Substitutions in a nanobody designed against EutQ

The target is the ethanolamine utilization protein EutQ, or possibly one domain of it.

Target sequence: MTGVTVTKPSYSAAEDRDFGPAKIEHRTAGTALSKLGTYFMVFQEDFYSDPWQLQYEESIFVIKGQLRIREGDKVTVGDPGDLVVLPKGVIVEYGGDIGTEVVLSITPVNWRDEI

Starting nanobody, numbered sequentially like the target: QVQLQESGGGLVQAGGSLRLSCTVSGRSLGPYIDGWFRQAAGKGREFVAAMESPFGGTYHTDSVKGRFTISKDSAKNTMYLQMNSLKPEDTAVYYCAHKDGDALDFEPGEFANWGQGTQVTVSS

The two are predicted to dock like this:
């Protein structure tokens, strides 16, 4: 019931988009973690997301490709091996080259339940 | 407040194409879902397609996959529904709609803001 566990990539049909600029999977969903959420994301198009104001603290490790985080006119670049850190409250657009893969962690993972 | 206005409806022959537009204003900064619904005469509103923010994922009901494509132009605050290979059963009033949040539940009751609708009629 408790202890060290392993989660595997699934990208289940119930969670997959028909078309989307990015695939994202909550890789710690259903685990015993209550505060930390870890997601894997693959960029399928060369795009920037809509502006998003973070409701959590976030770190993003770049596995491959190039991550680009845009704040207005400023762009912060993450190359493979880099860790990009995003404080709660920043307004950003997420971008990356096609094929870019990242792992990102947020806290708190239940931010949607917070008032 | 979120306001939505559809355009682009009309009469088209079966096999034809039509592009609907929905201009959206007043969105907050946060996750949201914009979508297209349709209502045939004597029936309830049914989900057609949706697009989520901020990552732009799209969703289409099975009967329109491969024929309809949702897209957007963020600079114009406009969402589109490209409808190809139209069939008489696609005849309906088409609505665009908006909800705050990122829950992937596309029941019409989950959407708080609606346009006035645009008629699409597909003749045989």
């Amino acid at each position: 019931m408790t202890g060290v566990t392993v989660t595997k990539p699934s990208y289940s049909a119930a969670e997959d988009r028909d078309f989307g600029p990015a695939k994202i999977e909550h890789r710690t969903a259903g685990t015993a973690l209550s505060k930390l959420g870890t997601y894997f994301m693959v960029f399928q198009e060369d795009f920037y997301s809509d502006p998003w104001q973070l409701q959590y603290e976030e770190s993003i490790f770049v596995i491959k490709g190039q991550l680009r985080i845009r704040e207005g006119d400023k762009v912060t670049v993450g190359d493979p091996g880099d860790l990009v850190v995003l404080p709660k409250g920043v307004i950003v657009e997420y971008g990356g080259d096609i094929g870019t893969e990242v792992v990102l962690s947020i806290t708190p993972v239940n931010w949607r339940d917070e008032i | 407040q979120v306001q939505l206005q559809e355009s682009g409806g009309g009469l088209v022959q079966a096999g034809g194409s039509l592009r609907l537009s929905c201009t959206v204003s007043g969105r907050s900064l946060g996750p949201y879902i914009d979508g297209w619904f349709r209502q045939a005469a004597g029936k309830g509103r049914e989900f057609v397609a949706a697009m989520e923010s901020p990552f732009g994922g799209t969703y289409h009901t099975d009967s329109v996959k491969g024929r309809f494509t949702i897209s957007k132009d963020s600079a114009k605050n406009t969402m589109y529904l490209q409808m190809n290979s139209l069939k008489p059963e696609d005849t309906a009033v088409y609505y665009c709609a908006h909800k705050d949040g990122d829950a992937l539940d596309f029941e019409p009751g989950e959407f708080a803001n609606w346009g006035q609708g645009t008629q699409v009629t597909v003749s045989s």

Every structure and outcome here comes from computation, with no affinity measured.

1. In the starting design, our initial template, CDR2 residue Ser53 touches and hydrogen-bonds to target Asp50. Does S53A push affinity up or down? Prediction: Down. No reliable pose emerges. Alanine lacks the hydroxyl, which may support either that bond or the loop's shape.

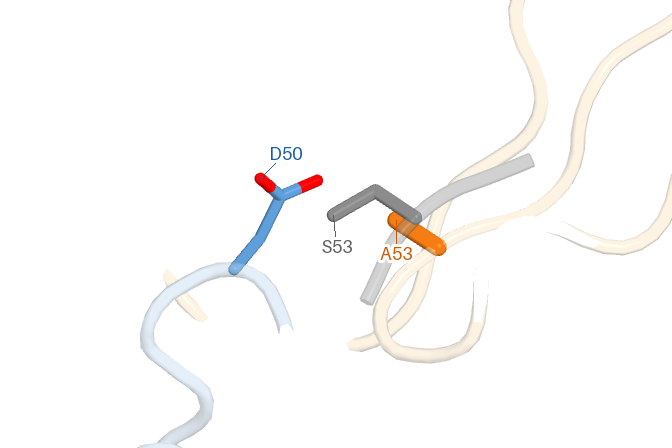
S53A beside Asp50, with the old side chain gray, the new one orange and target residues blue. These views use one predicted model apiece and draw its polar contacts as dashes; the text goes by what most predictions agree on, which may be fewer bonds.

2. Gly56 in CDR2 grazes target Phe19, Gly20 and Pro21. With G56T, is binding tightened or loosened? Prediction: Seemingly neither, so the template stays. Threonine rests on target Gly20 and makes a backbone hydrogen bond with Asp18, while binder Pro54 stops packing against Asp50. Gains and losses may cancel.

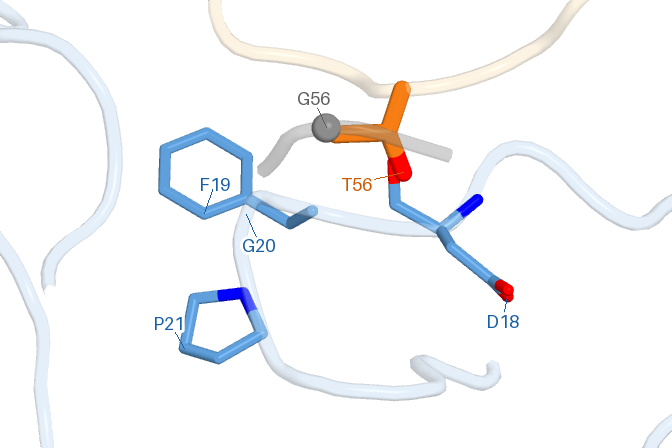
G56T with target Asp18, Phe19, Gly20 and Pro21.

3. Gly30 in CDR1 skims target Trp52, Gly57 in CDR2 skims Arg17 and Phe19 through Pro21, and Asp102 in CDR3 forms a salt bridge with Arg112. Does G30V/G57V/D102W improve binding? Prediction: No, it binds worse. The pose is uncertain. Added bulk or lost charge could be responsible, but no substitution can be singled out.

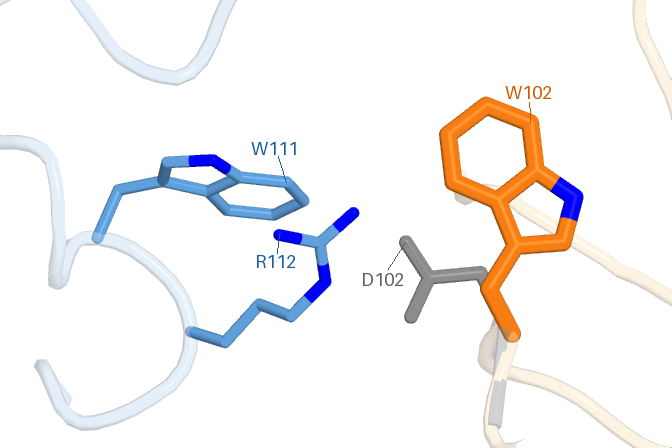
D102W near target Trp111 and Arg112, overlaid on the template's pose.

4. Would you expect S53P, at the serine bonded to target Asp50, to raise or lower affinity? Prediction: Lower. The binder has no dependable placement. Proline, like alanine, removes the hydroxyl, and its ring may also constrain CDR2 unfavorably.

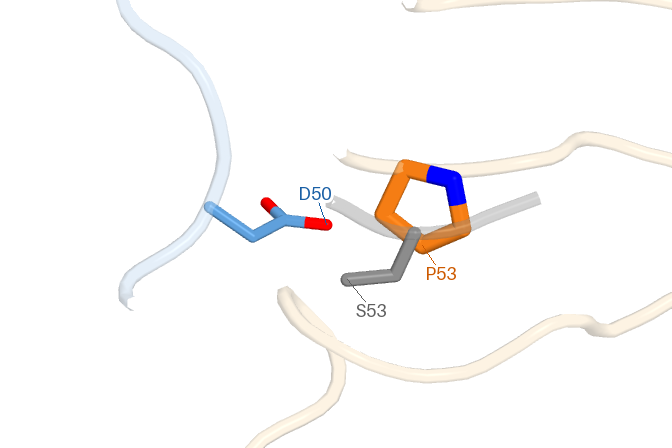
S53P near target Asp50, overlaid on the template's pose.

5. Binder Asp102 lies against target Arg112 and pairs with its charge. Does D102S tighten or loosen binding? Prediction: Loosened, by the look of it. No convincing complex forms. Neutral serine cannot make a salt bridge, suggesting that the charge helps this template.

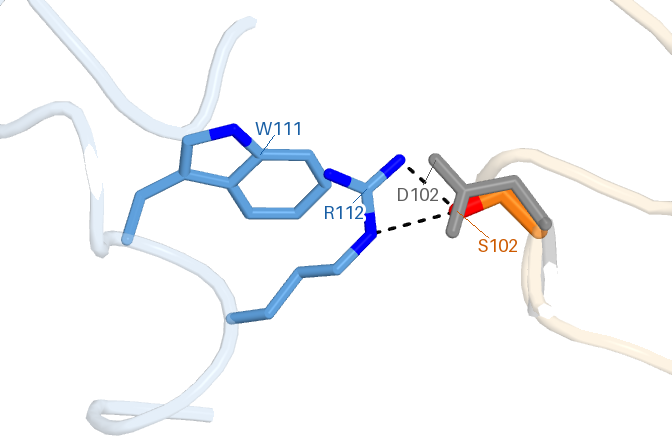
D102S with target Trp111 and Arg112.

6. Tyr32 in CDR1 only brushes target Asp50. Does Y32D make a better binder? Prediction: No, binding weakens. The docking is unresolved, but trading an aromatic ring for a negative charge near another aspartate plausibly brings repulsion.

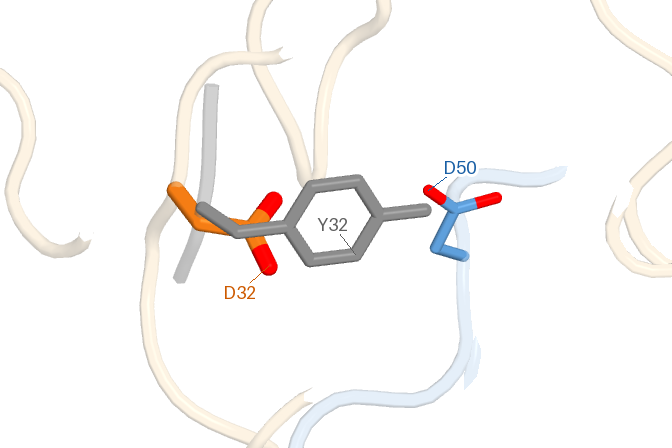
Y32D with target Asp50.

7. Pro54 in CDR2 sits against target Asp50 and Trp52, with a backbone hydrogen bond to Asp50. Which way does P54L move affinity? Prediction: Down. No pose can be trusted. Leucine is also hydrophobic, so proline's compact, rigid ring may be what positions this backbone.

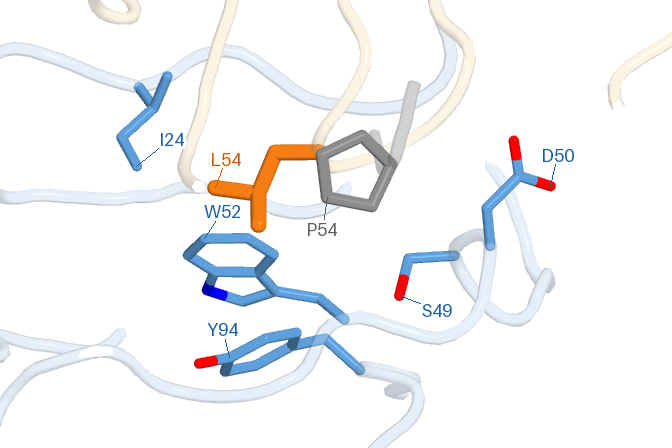
P54L among target Ile24, Ser49, Asp50, Trp52 and Tyr94.

8. Leu29 in CDR1 leans on target Ile91. With L29A, is the grip tighter or looser? Prediction: Looser, it appears. The binding geometry becomes uncertain. Alanine is probably too short to cover this hydrophobic spot.

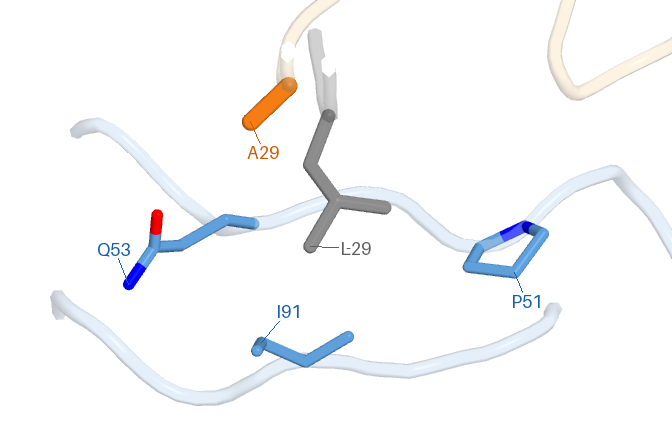
L29A near target Pro51, Gln53 and Ile91, overlaid on the template's pose.

9. Does D102E, at the binder's salt bridge to target Arg112, strengthen binding? Prediction: No, it stays about the same, and the template keeps aspartate. Glutamate preserves both the packing and the salt bridge. Taken with the serine variant, this suggests that charge matters more here than length.

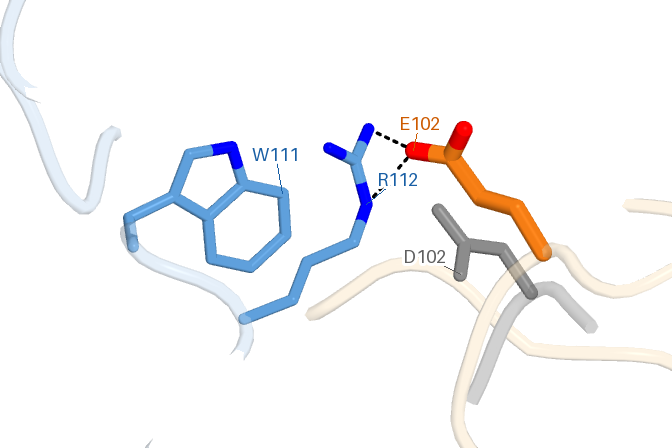
D102E with target Trp111 and Arg112.

10. In CDR2, Pro54 contacts target Asp50 and Trp52, Gly57 lightly touches Arg17 and Phe19 through Pro21, and Tyr59 rests on Arg17. Does P54Y/G57E/Y59I send affinity up or down? Prediction: Down. There is no credible pose. Losing the proline may suffice, as with P54L, but the three effects cannot be separated.

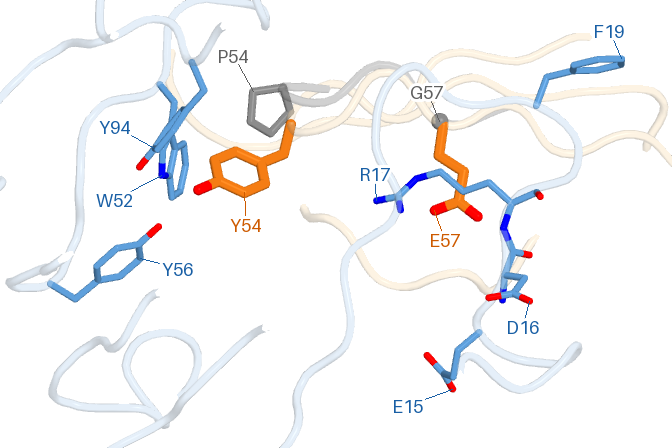
P54Y and G57E near target Glu15, Asp16, Arg17, Phe19, Trp52 and Tyr94, overlaid on the template's pose.

11. Binder Tyr32 has only glancing contact with target Asp50. Is binding tightened or loosened by Y32W? Prediction: Tightened, and this variant becomes the template. Tryptophan packs against Asp50, although binder Ser53 loses its hydrogen bond to that residue. The larger ring probably fills space that tyrosine leaves open, outweighing the lost bond.

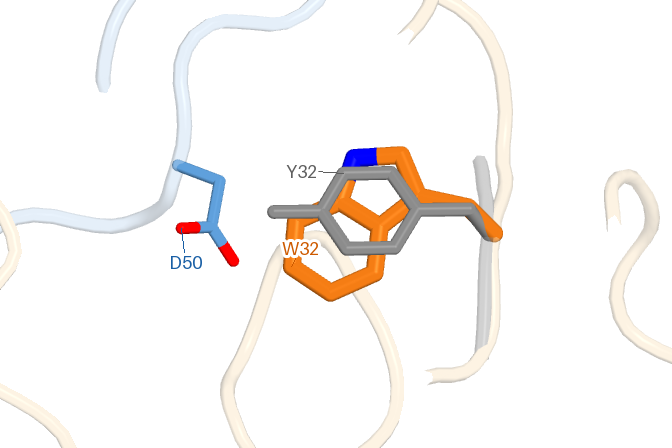
Y32W with target Asp50.

12. Binder Ser53 now just grazes target Asp50, Phe55 in CDR2 nestles against Met41, Ser49 and Tyr94, and Asp102 pairs with Arg112. Does S53P/F55N/D102N help binding? Prediction: No, it binds far worse. No firm pose is found. S53P already hurts alone, and the asparagines remove a hydrophobic ring and a charge, so all three could contribute.

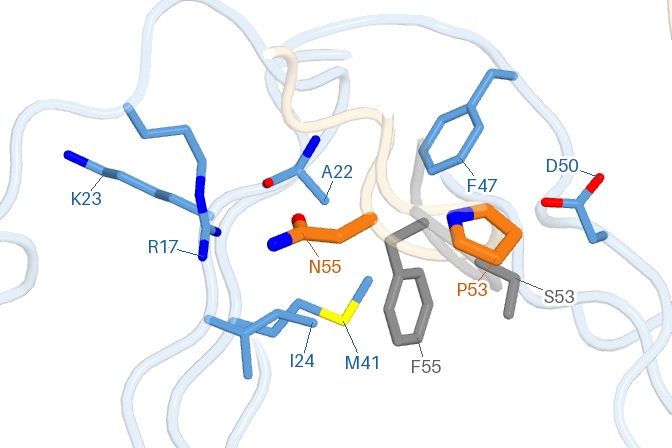
F55N and S53P near target Ala22, Ile24, Met41, Phe47 and Asp50, overlaid on the template's pose.

13. Binder Gly57 skirts target Phe19, Gly20 and Pro21. Do you expect affinity to rise or fall with G57A? Prediction: It rises sharply, and the template now carries Y32W/G57A. Alanine only brushes target Asp18, Phe19 and Gly20. Binder Ser53 gains packing against Asp50, while framework His60 loses its hydrogen bond to Asp18. These shifts hardly explain so large a gain; perhaps alanine steadies the loop by restricting its backbone.

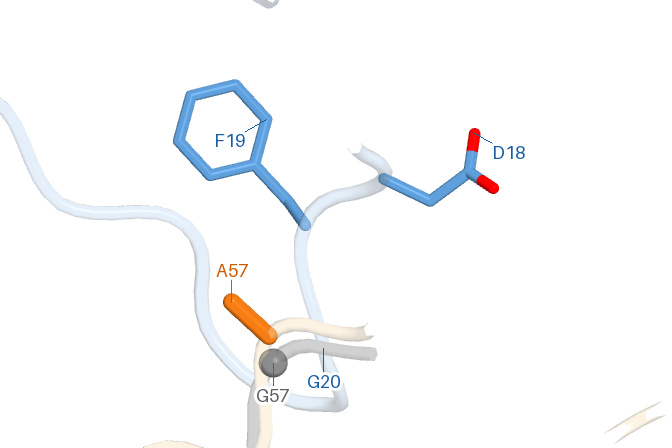
G57A with target Asp18, Phe19 and Gly20.

14. In this template, Gly56 lightly touches target Gly20 and Pro21. Does G56T tighten or loosen binding here? Prediction: Loosened, and greatly. Threonine packs against target Pro21, but binder Leu29 loses the contacts it now has with Pro51 and Gln53. The same substitution is neutral in variant 2, so a loop containing Ala57 may have less freedom to accommodate it without shifting the binder.

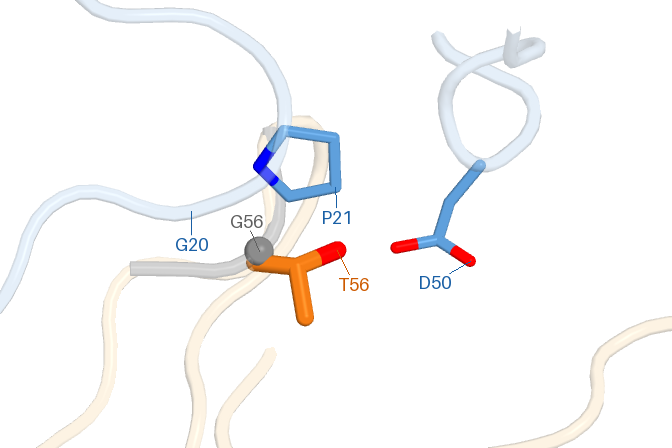
G56T with target Gly20, Pro21 and Asp50.

15. Ser28 in CDR1 has no lasting contact with the target. Does S28T give better binding? Prediction: No, it binds worse. Threonine makes no lasting contact either, and binder Pro54 gains packing against target Asp50. The contacts leave the decline unexplained.

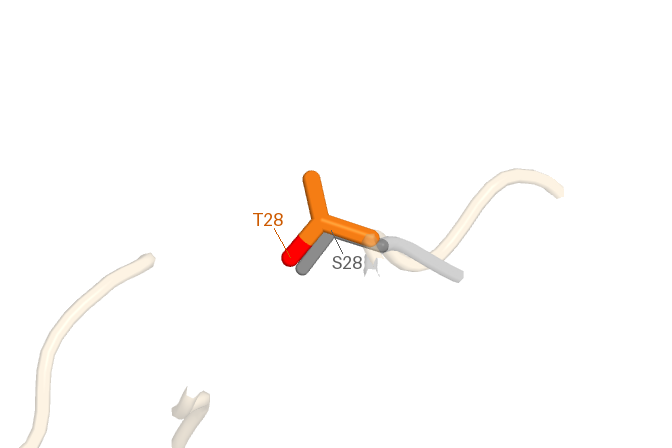
S28T, with no target residue close enough to be drawn.

16. Binder Ser53 currently rests against target Asp50 without a hydrogen bond. Does S53A shift affinity up or down in this setting? Prediction: Far down. Alanine still touches Asp50 and binder Pro54 joins it, but Leu29 loses target Pro51. A bond to Asp50 therefore cannot be serine's whole role; it may help shape the loop, which would fit the earlier alanine and proline results.

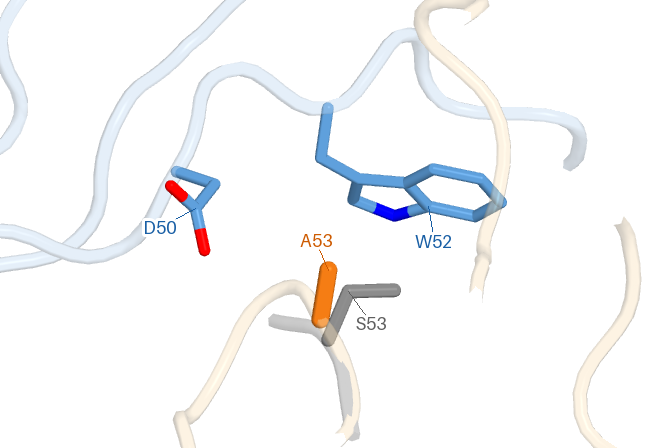
S53A with target Asp50 and Trp52.

17. Pro31 in CDR1 lies against target Trp52 and Trp111, binder Phe55 against Ile24, Met41, Ser49 and Tyr94, and Asp102 forms its salt bridge with Arg112. With P31S/F55Y/D102E, is binding tighter or looser? Prediction: Much looser. The pose is unreliable. Since D102E alone is tolerated in an earlier template, suspicion falls on the other two, which put hydroxyls into largely hydrophobic surroundings, though neither is tested alone.

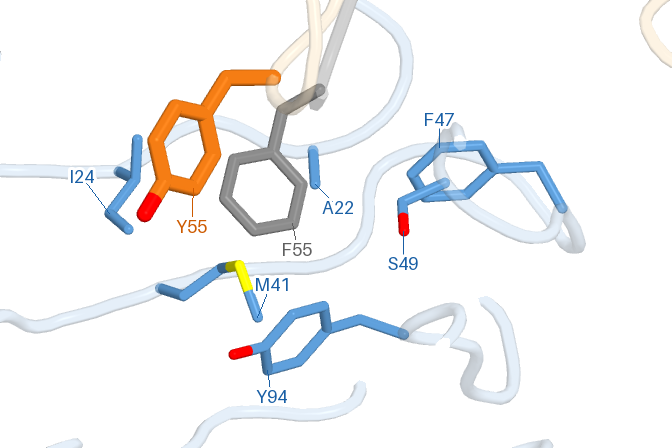
F55Y among target Ala22, Ile24, Met41, Phe47, Ser49 and Tyr94, overlaid on the template's pose.

18. Binder Leu29 contacts target Pro51, Gln53 and Ile91, with a backbone hydrogen bond to Gln53. Ile33 in CDR1 and Pro108 in CDR3 have no persistent target contact. Does L29F/I33V/P108A improve binding? Prediction: Yes, binding goes up, and all three enter the template. Phe29 keeps the same partners and backbone bond, while Val33 and Ala108 still make no steady contact. The ring may cover its patch more fully, but indirect effects of the other two could equally account for the gain.

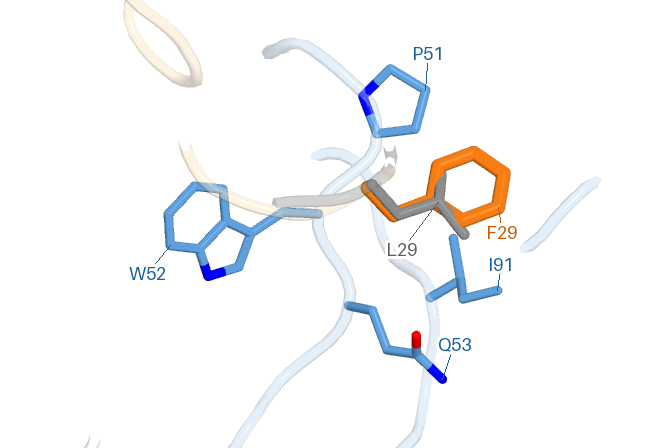
L29F with target Pro51, Trp52, Gln53 and Ile91.

The best design carries L29F/Y32W/I33V/G57A/P108A and is predicted to bind far better than the start, with a confidently modelled interface.

Final sequence: QVQLQESGGGLVQAGGSLRLSCTVSGRSFGPWVDGWFRQAAGKGREFVAAMESPFGATYHTDSVKGRFTISKDSAKNTMYLQMNSLKPEDTAVYYCAHKDGDALDFEAGEFANWGQGTQVTVSS

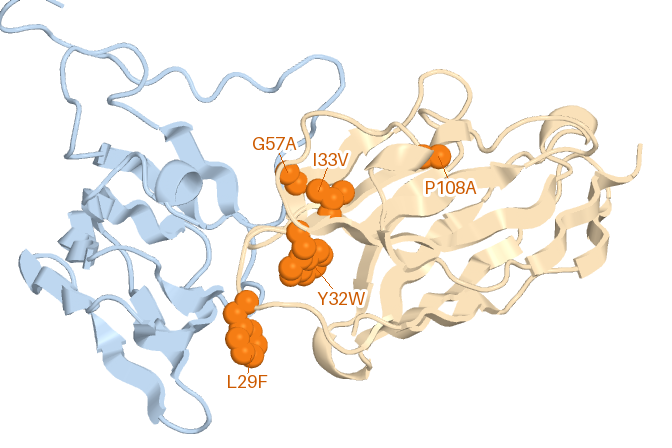
The final complex, with the target pale blue, the binder pale orange and side chains that differ from the start as orange spheres.

The predictions favor a binder that covers EutQ's hydrophobic patches with CDR1 and CDR2. They favor a large nonpolar residue at binder position 29 against target Pro51, Gln53 and Ile91, and tryptophan at 32 against Asp50. The best design also keeps Pro31 on target Trp52 and Trp111, and Phe55 among Ile24, Met41, Ser49 and Tyr94, although these two are only changed in combinations.

In CDR2, the preferred residues are small or rigid: Ser53, Pro54, Gly56 and Ala57. Binder Pro54 and Thr58 make backbone hydrogen bonds with target Asp50 and Asp18, respectively. Polar partners complete the modelled interface: binder Glu52 and Tyr59 engage target Arg17, framework Lys72 pairs with Asp50, and Lys65 bonds to the backbone of Glu15. An acidic residue at binder position 102 is favored in the starting design, though its salt bridge to Arg112 is not among the final contacts.

The predictions argue against shrinking binder residue 29, placing an acid at 32, replacing Ser53 or Pro54, and putting threonine at 28, or at 56 once Ala57 is present. A substitution that is harmless in one template can be costly in another, even when it adds a contact.